The target is zinc finger MYND domain-containing protein 12 from Neognathae, possibly just one domain of it.

Target sequence: GQAQGKGDVDHQKADWVSIHQRICQLLIPIRTSPPFHLTEEESRHSTEQLEKRQKYIIDLAHRTAQEFILGGKHKEALPAALHALRFSAEVYGSDSVQLVPAYLLLAEASTGVGHLLEASKYLSQAQWIVLRTPDCSVAIQYKLHRSLGLLYAAEGNFEQALYHLAND

Starting nanobody, numbered sequentially along the chain: QVQLQESGGGLVQAGGSLRLSCAASGSLSNLIHMDWDRQAPGKQRELVATIGGDGGTSYADSVKGRFTISRDNAKNTVYLQMNSLKPEDTAVYYCNAIIRGGGILLKGYWGQGTQVTVSS

The two are predicted to dock like this:
């Protein structure tokens, strides 16, 4: 089933320029930190802070892309979804199941703007990762099935669209 | 529909060799990759070796130079030749195939696994 969004979309929406400005603000401490000799403990803490900021950036980019898609602004969602993918690859590695949500956002946004070849490429990569991930979470599998169904519907293949939406 | 059956596992002394086989029942005509993965107790499953539909191969760093993946299309079988085995190679070895289905759909198949135990 399709869940209806919660909360006010306008309060959670951010345009691409605003997202870029927020990401730049989060990176300022990293760029302005002076070079220095770190103890092992200080180095470990600094790395932990960087990872927390990177994961926050991924979450922000993901939520922003979702809000644009919910509002029908699929073209505006693409840059945010691309940032979610790029930062996820940096944090988790290029073959991680953690990249699948970003691939699905890209596929849905691409489908919405009518770029069906690009959407299929993103869905192929998501399928690849899921098919090679034993015990992949039900939540990720559900989202993949939904995305496949949406693309099939956009292509006019309603038999396959109904199958994937019904069997997620 | 494809079913994969691994065989050739067993107990071997360190420094020894084993050859694993993955026999496929069903069509592999649209094969993208066949892979060997392994999972040691308490560890995550890891990719060991890959052979593509075009015959290209790749290997994990931990097995390069010791393991060789190959394919016999006539027998519909993929092999993993494992030489210079080490105790850390002890794991269940799984065969995986990913094929192109219709349109955008990919299909993946896993075998049940075969145990390899390398004694010191």
């Amino acid at each position: 089933g399709q869940a209806q969004g919660k909360g006010d979309v306008d309060h959670q929406k951010a345009d691409w320029v605003s997202i870029h400005q927020r990401i730049c603000q989060l990176l300022i401490p990293i760029r302005t930190s002076p070079p220095f000799h770190l103890t092992e403990e200080e180095s470990r803490h600094s790395t932990e802070q960087l990872e927390k900021r990177q994961k926050y950036i991924i979450d922000l980019a993901h939520r922003t892309a979702q809000e644009f898609i919910l509002g029908g602004k699929h073209k505006e969602a693409l840059p945010a979804a691309l940032h979610a993918l790029r930062f996820s690859a940096e944090v988790y590695g290029s073959d991680s199941v953690q990249l699948v949500p970003a691939y699905l956002l890209l596929a849905e946004a691409s489908t919405g703007v009518g770029h069906l070849l690009e959407a299929s490429k993103y869905l192929s990569q998501a399928q690849w990762i899921v098919l090679r991930t034993p015990d992949c979470s039900v939540a990720i599998q559900y989202k993949l099935h939904r995305s496949l169904g949406l693309l099939y519907a956009a292509e006019g293949n309603f038999e396959q669209a109904l199958y994937h939406l019904a069997n997620d | 529909q494809v079913q994969l059956q691994e065989s050739g596992g067993g107990l071997v002394q360190a420094g020894g060799s084993l050859r694993l086989s993955c026999a496929a029942s069903g069509s592999l005509s649209n094969l993208i990759h066949m892979d060997w993965d392994r999972q040691a107790p308490g560890k995550q499953r890891e990719l060991v070796a890959t052979i593509g539909g075009d015959g290209g191969t790749s290997y994990a760093d931990s097995v390069k130079g010791r393991f060789t993946i190959s394919r016999d299309n006539a027998k519909n079988t993929v092999y993993l030749q494992m030489n210079s085995l080490k105790p850390e190679d002890t794991a269940v070895y799984y065969c995986n195939a990913i094929i192109r289905g219709g349109g955008i759909l990919l299909k993946g198949y896993w075998g049940q696994g075969t145990q390899v135990t390398v004694s010191s």

All structures here are models, and every effect on binding is a prediction that no experiment has checked.

Trial 1 is Lys107Met in the binder's CDR3, where the lysine only grazes the target's Leu131. The prediction is essentially unchanged, so the starting design stays the running best. Methionine grazes the same leucine, while the binder's Leu106 slips off target Ser124. The lysine's charge seems to matter little here.

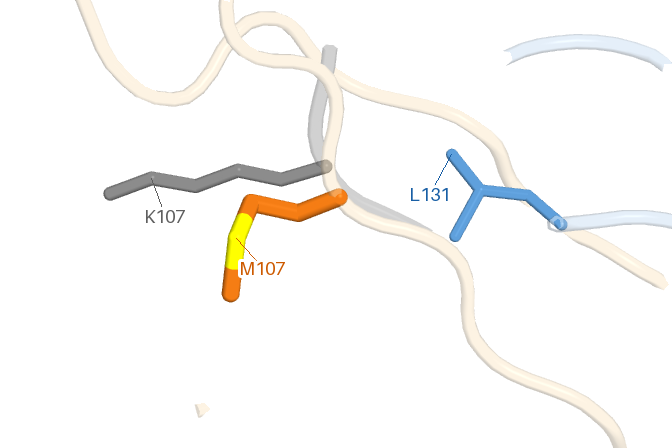
Lys107Met beside target Leu131, with the old side chain in gray, the new one in orange and target residues in blue. Throughout, dashed lines are the polar contacts of just the one model drawn; a bond that most other predictions lack is treated as absent in the text.

Trial 2 combines Ile32Tyr + Ile98Asp. Ile32 in CDR1 brushes the target's Trp128, and Ile98 in CDR3 packs against both Trp128 and Leu131. The pair brings a large predicted loss and is dropped. No reliable binding pose emerges. Burying a carboxylate against two hydrophobic side chains is a plausible cause, though the bulky tyrosine could contribute.

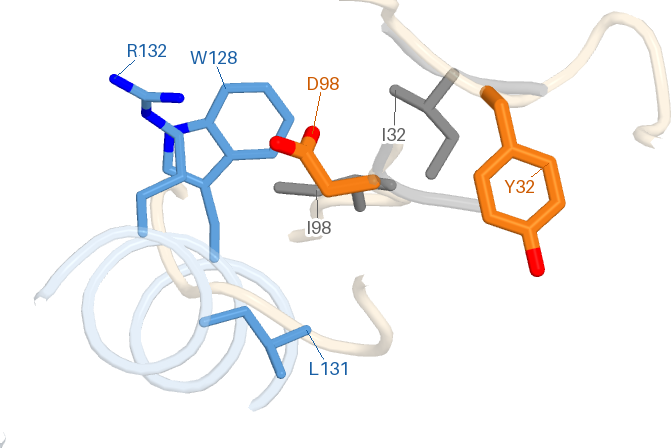
Ile32Tyr + Ile98Asp laid onto the earlier pose, with target Trp128, Leu131 and Arg132.

Trial 3, Gly108Gln, adds a side chain to a CDR3 position that has only slight contact with target Leu131. A large predicted loss follows, and glycine stays. The model cannot place the binder with confidence. Glycine may be needed for the space it leaves or for the backbone angles it allows.

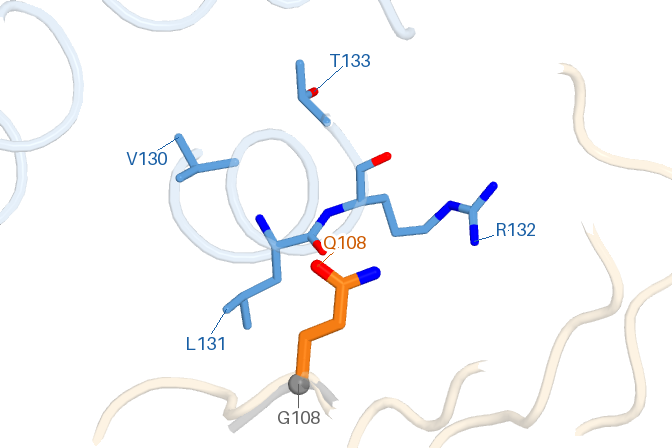
Gly108Gln laid onto the earlier pose, near target Leu131 and Arg132.

Trial 4 makes two CDR3 edits, Asn96Gln + Leu106Phe. Asn96 hydrogen-bonds to the target's Arg132, while Leu106 rests on target Ser124 and Gln127 and bonds to the latter through its backbone. The result is a large predicted loss, and neither edit is kept. There is no dependable pose to inspect. Both edits keep the general chemistry but add size, so crowding at either site is possible.

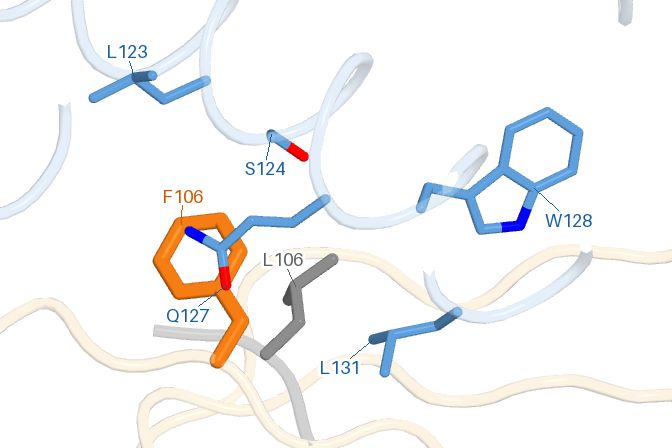
Leu106Phe with target Ser124, Gln127, Trp128 and Leu131.

Trial 5, Gly108Leu, returns to the glycine at the edge of target Leu131. This is a large predicted loss and is discarded. Again the pose is uncertain. Since polar glutamine and nonpolar leucine fare alike, the trouble is probably size or backbone shape.

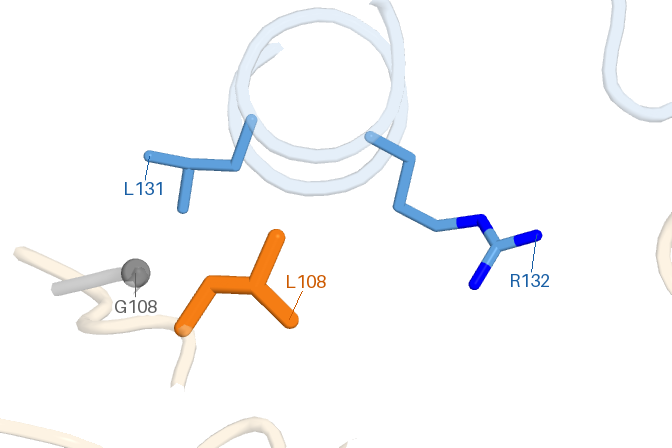
Gly108Leu next to target Leu131 and Arg132.

Trial 6 is His33Leu in CDR1, where the histidine lies against the target's Trp128. It gives a predicted loss, so histidine remains. Leucine still packs on the tryptophan, but the binder shifts. Its Trp110 picks up target Pro134, while its Asp37 and Asn96 lose their polar links to target Arg132 and its Ile98 leaves Trp128. Hydrophobic contact alone at position 33 apparently does not hold the surrounding network in place.

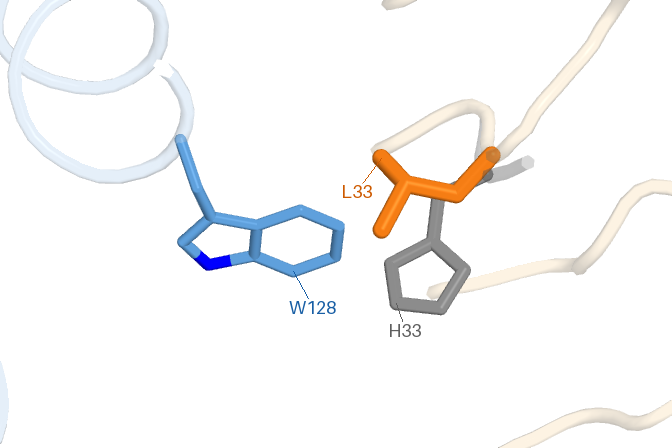
His33Leu against target Trp128.

Trial 7 pairs Asp35Tyr + Ile98Ala. Asp35 in CDR1 forms a salt bridge with target Arg132, and Ile98 covers target Trp128 and Leu131. Together they cause a large predicted loss and are set aside. No trustworthy pose is found. One edit swaps the arginine's charged partner for a ring and the other strips away hydrophobic bulk, so either could be responsible.

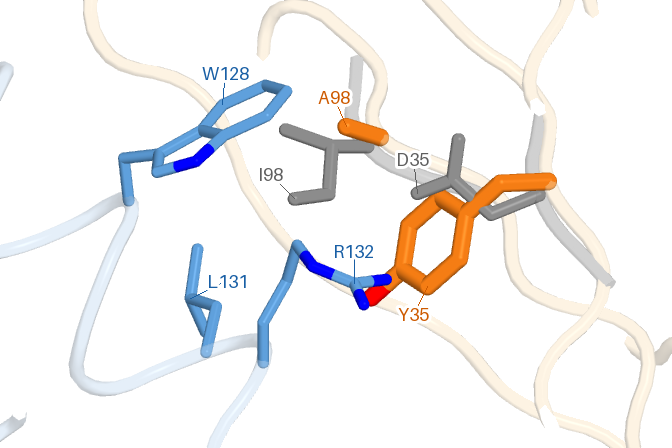
Asp35Tyr + Ile98Ala laid onto the earlier pose, with target Trp128, Leu131 and Arg132.

Trial 8, Leu105Asp, changes a CDR3 residue that only skims the target's Gln127, Tyr152 and His164. It yields a predicted gain and becomes the running best. Aspartate packs against Tyr152 and His164, hydrogen-bonds to both, and also bonds to Tyr152 through its backbone. The pose shifts, bringing binder Leu47 onto target Trp128 and Arg132 and binder Trp110 onto target Leu131, though Asn96 lets go of the arginine. The likely benefit is that a carboxylate can accept hydrogen bonds from the tyrosine and histidine, which leucine cannot do.

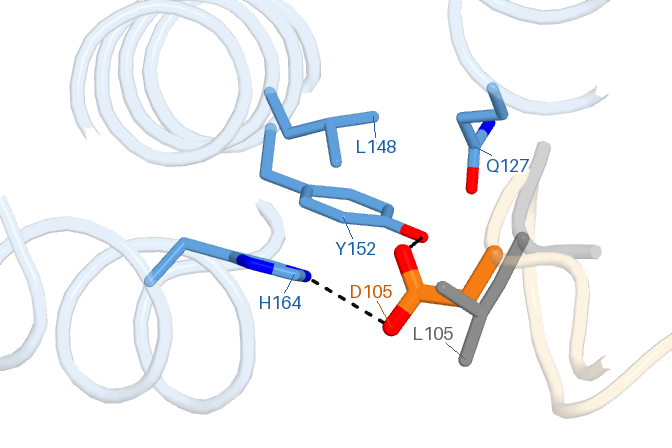
Leu105Asp among target Gln127, Tyr152 and His164.

Trial 9 is Ile104Glu. This CDR3 isoleucine packs on the target's Leu148, Leu151 and Tyr152, and its backbone bonds to Gln127 and Tyr152. The prediction hardly moves, and the running best keeps isoleucine. Glutamate retains the backbone bonds and much of the packing, and it gains a hydrogen bond to target Ser120. However, it loses Leu148 and sits close to the like-charged target Glu155, and the binder's Arg45 and Asp105 give up some packing. These effects may roughly cancel.

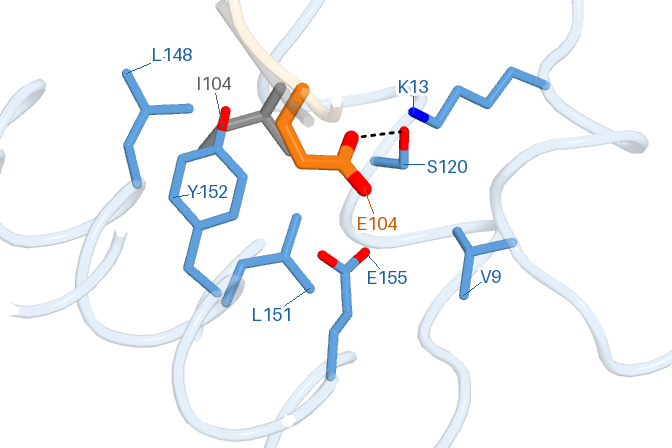
Ile104Glu with the old binder laid onto the new pose, showing target Ser120, Leu148, Leu151, Tyr152 and Glu155.

Trial 10 brings in Gly103Tyr + Leu106Ser, both in CDR3. Gly103 lightly contacts target Tyr152, and Leu106 holds target Gln127 through packing and a backbone bond. The outcome is a large predicted loss, so both are left behind. Without a credible pose, a ring crowding the loop cannot be told apart from the loss of leucine's packing.

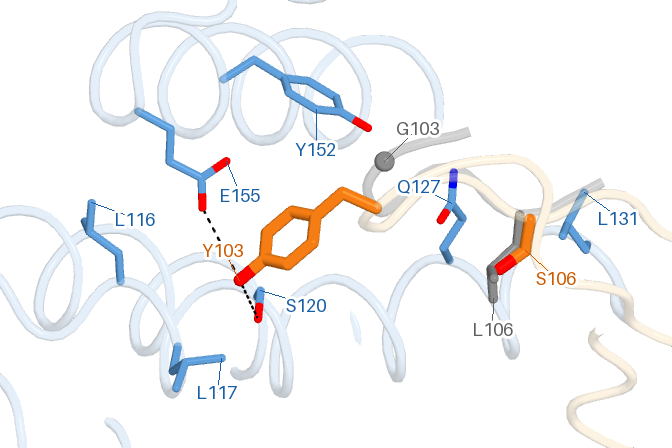
Gly103Tyr + Leu106Ser with target Ser120, Gln127, Leu131 and Tyr152.

Trial 11, Gly102Pro, alters a CDR3 residue whose backbone hydrogen-bonds to target Tyr152. A large predicted gain makes this the running best, with Asp105 carried along. Proline keeps the same bond and adds no contact itself. Elsewhere, binder Asn96 regains target Arg132, binder Ile104 trades target Leu151 for Ser120 and Leu123, and binder Leu47 withdraws. These exchanges hardly explain so large an effect. Proline restricts the backbone, so it may hold the loop in a shape that suits the target.

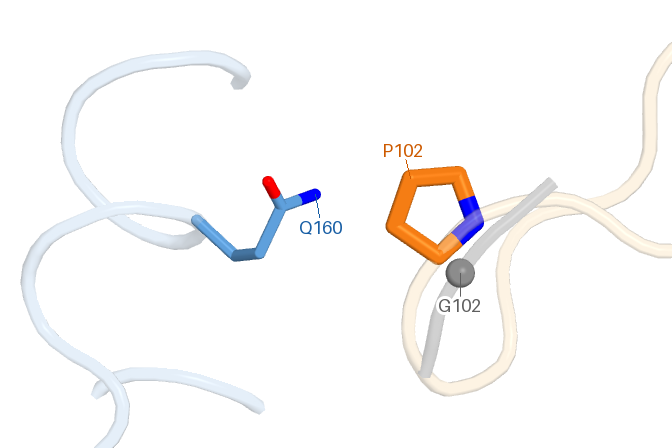
Gly102Pro near target Gln160.

Trial 12 is Asn96Tyr, at the asparagine that hydrogen-bonds to target Arg132. It produces a large predicted loss and is not kept. Tyrosine packs on target Leu131 and Arg132 and bonds to the Leu131 backbone, but the binder's framework Trp110 loses that same backbone bond and its packing on the arginine. The new ring seems to compete with the tryptophan for a spot that was already filled.

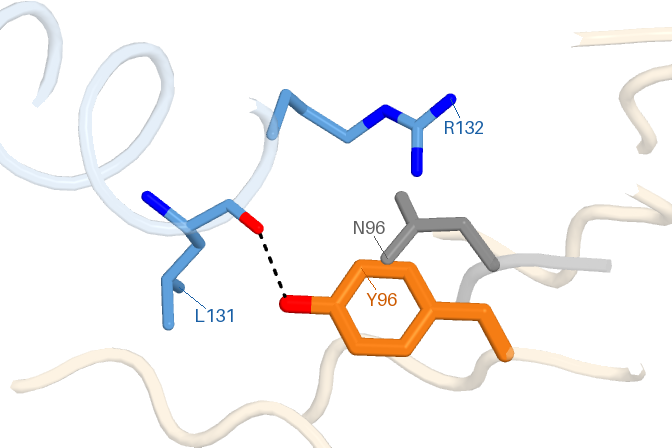
Asn96Tyr with target Leu131 and Arg132.

Trial 13 makes two CDR1 edits, His33Ser + Asp35Gln. In the running best, His33 packs on and hydrogen-bonds to target Trp128, and Asp35 is salt-bridged to target Arg132. The pair earns a predicted gain and joins Pro102 and Asp105 in the running best. Serine keeps a hydrogen bond to the tryptophan, while glutamine lies along the arginine and bonds to both its side chain and its backbone. Binder Thr50 now bonds to Arg132 too, Asn96 switches to the backbone of target Leu131, and the salt bridge from Asp37 disappears. A well-fitted set of neutral hydrogen bonds can apparently replace the salt bridges, although neither edit can be credited alone.

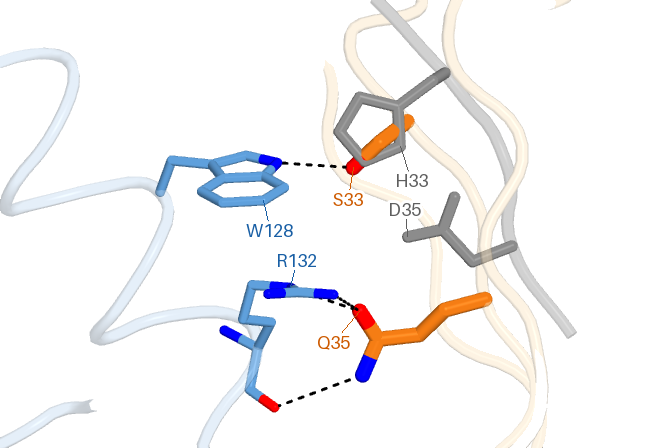
His33Ser + Asp35Gln with target Trp128 and Arg132.

Trial 14, Gly108Ile, puts a branched side chain at the glycine bordering target Leu131. The model returns a large predicted loss, and glycine is retained. Isoleucine does pack on Leu131, but the binder moves. CDR1 finds new contacts with target Lys13 and Trp16, and binder Asp37 regains its salt bridge, while Ser33 and Gln35 lose their bonds to target Trp128 and Arg132. As with glutamine and leucine, a sizeable side chain here seems incompatible with the favored pose.

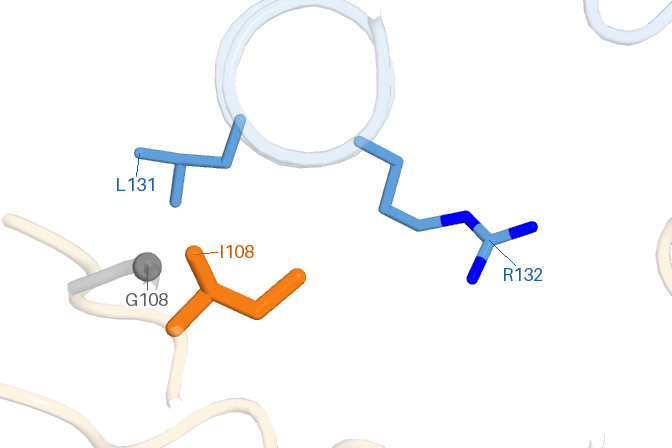
Gly108Ile against target Leu131 and Arg132.

Trial 15 is Ile98Leu, where the isoleucine now packs on target Trp128, Leu131 and Arg132. The swap is a large predicted loss and is abandoned. Leucine keeps the tryptophan and leucine contacts but misses the arginine. Binder Ser33 loses its bond to Trp128, and Gln35 and Asn96 lose theirs to the target backbone, which extra packing by Pro102 and Ile104 does not offset. Since the two isomers are similarly hydrophobic, isoleucine's branching close to the backbone probably matters.

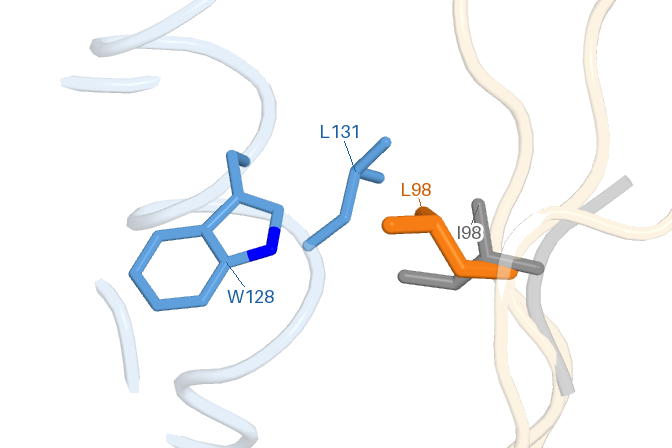
Ile98Leu with the old binder laid onto the new pose, showing target Trp128 and Leu131.

Trial 16 combines Thr50Asp + Leu106Ser. Thr50 in CDR2 hydrogen-bonds to target Arg132, while Leu106 packs on target Gln127 and Trp128 and keeps its backbone bond to Gln127. There is a large predicted loss, leaving the running best as it is. Despite its complementary charge, aspartate finds no stable partner on the target. Serine preserves the backbone bond and hydrogen-bonds to Trp128, but the packing is gone. The pose shifts, and binder Ser33 and Gln35 lose their hydrogen bonds. Missing leucine bulk would fit trial 10 as well, but neither trial isolates it.

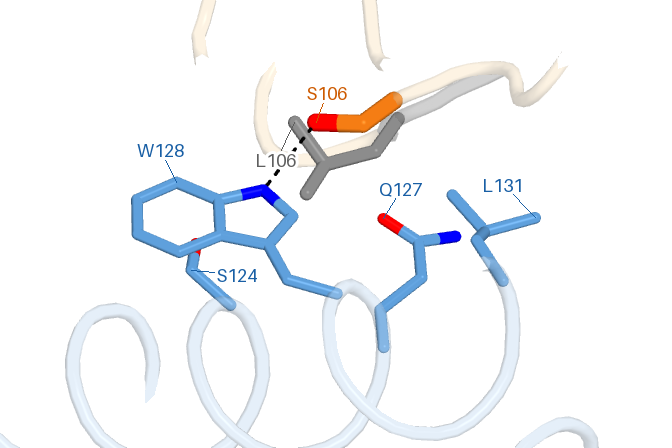
Leu106Ser with target Ser124, Gln127, Trp128 and Leu131.

The best design overall comes from trial 13 and carries His33Ser + Asp35Gln + Gly102Pro + Leu105Asp. It shows a large predicted gain over the start, and its interface is modeled with confidence.

Final sequence: QVQLQESGGGLVQAGGSLRLSCAASGSLSNLISMQWDRQAPGKQRELVATIGGDGGTSYADSVKGRFTISRDNAKNTVYLQMNSLKPEDTAVYYCNAIIRGPGIDLKGYWGQGTQVTVSS

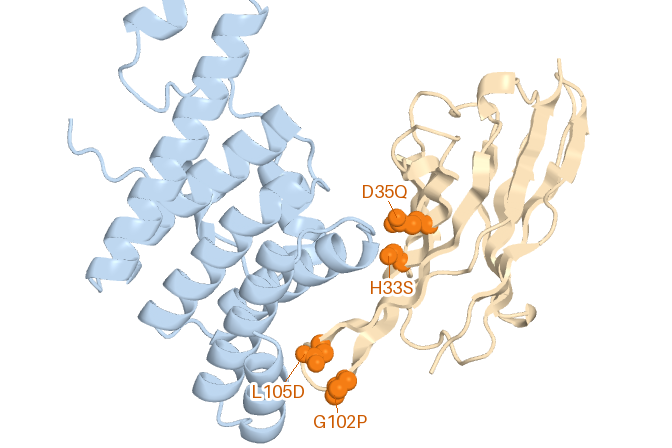
The final complex, with the target in pale blue, the binder in pale orange and the side chains that differ from the start as orange spheres.

The predictions favor a binder that grips two neighboring patches of this largely helical site. At the target's Trp128, Leu131 and Arg132, they favor isoleucine at binder position 98, surrounded by modestly sized hydrogen-bonding residues: Ser33, Gln35, Thr50 and Asn96. Leu106 adds packing on target Gln127 and Trp128, and the framework's Trp110 and Arg45 cover target Pro134.

At the second patch, around the target's Tyr152, Gln160 and His164, they favor a hydrogen-bond acceptor, aspartate, at binder position 105 and a rigid proline at 102. Position 104 supplies backbone bonds and packing and tolerates either isoleucine or glutamate, while 107 accepts lysine or methionine.

The models argue against replacing Gly108 with anything bulky, putting tyrosine at 96, or using leucine at 33 or 98. Changes to Leu106 also look risky, though they were only tried alongside other edits. Across these trials, a new local contact brings no predicted benefit when it unsettles the packing and hydrogen bonds around the target's Trp128 and Arg132.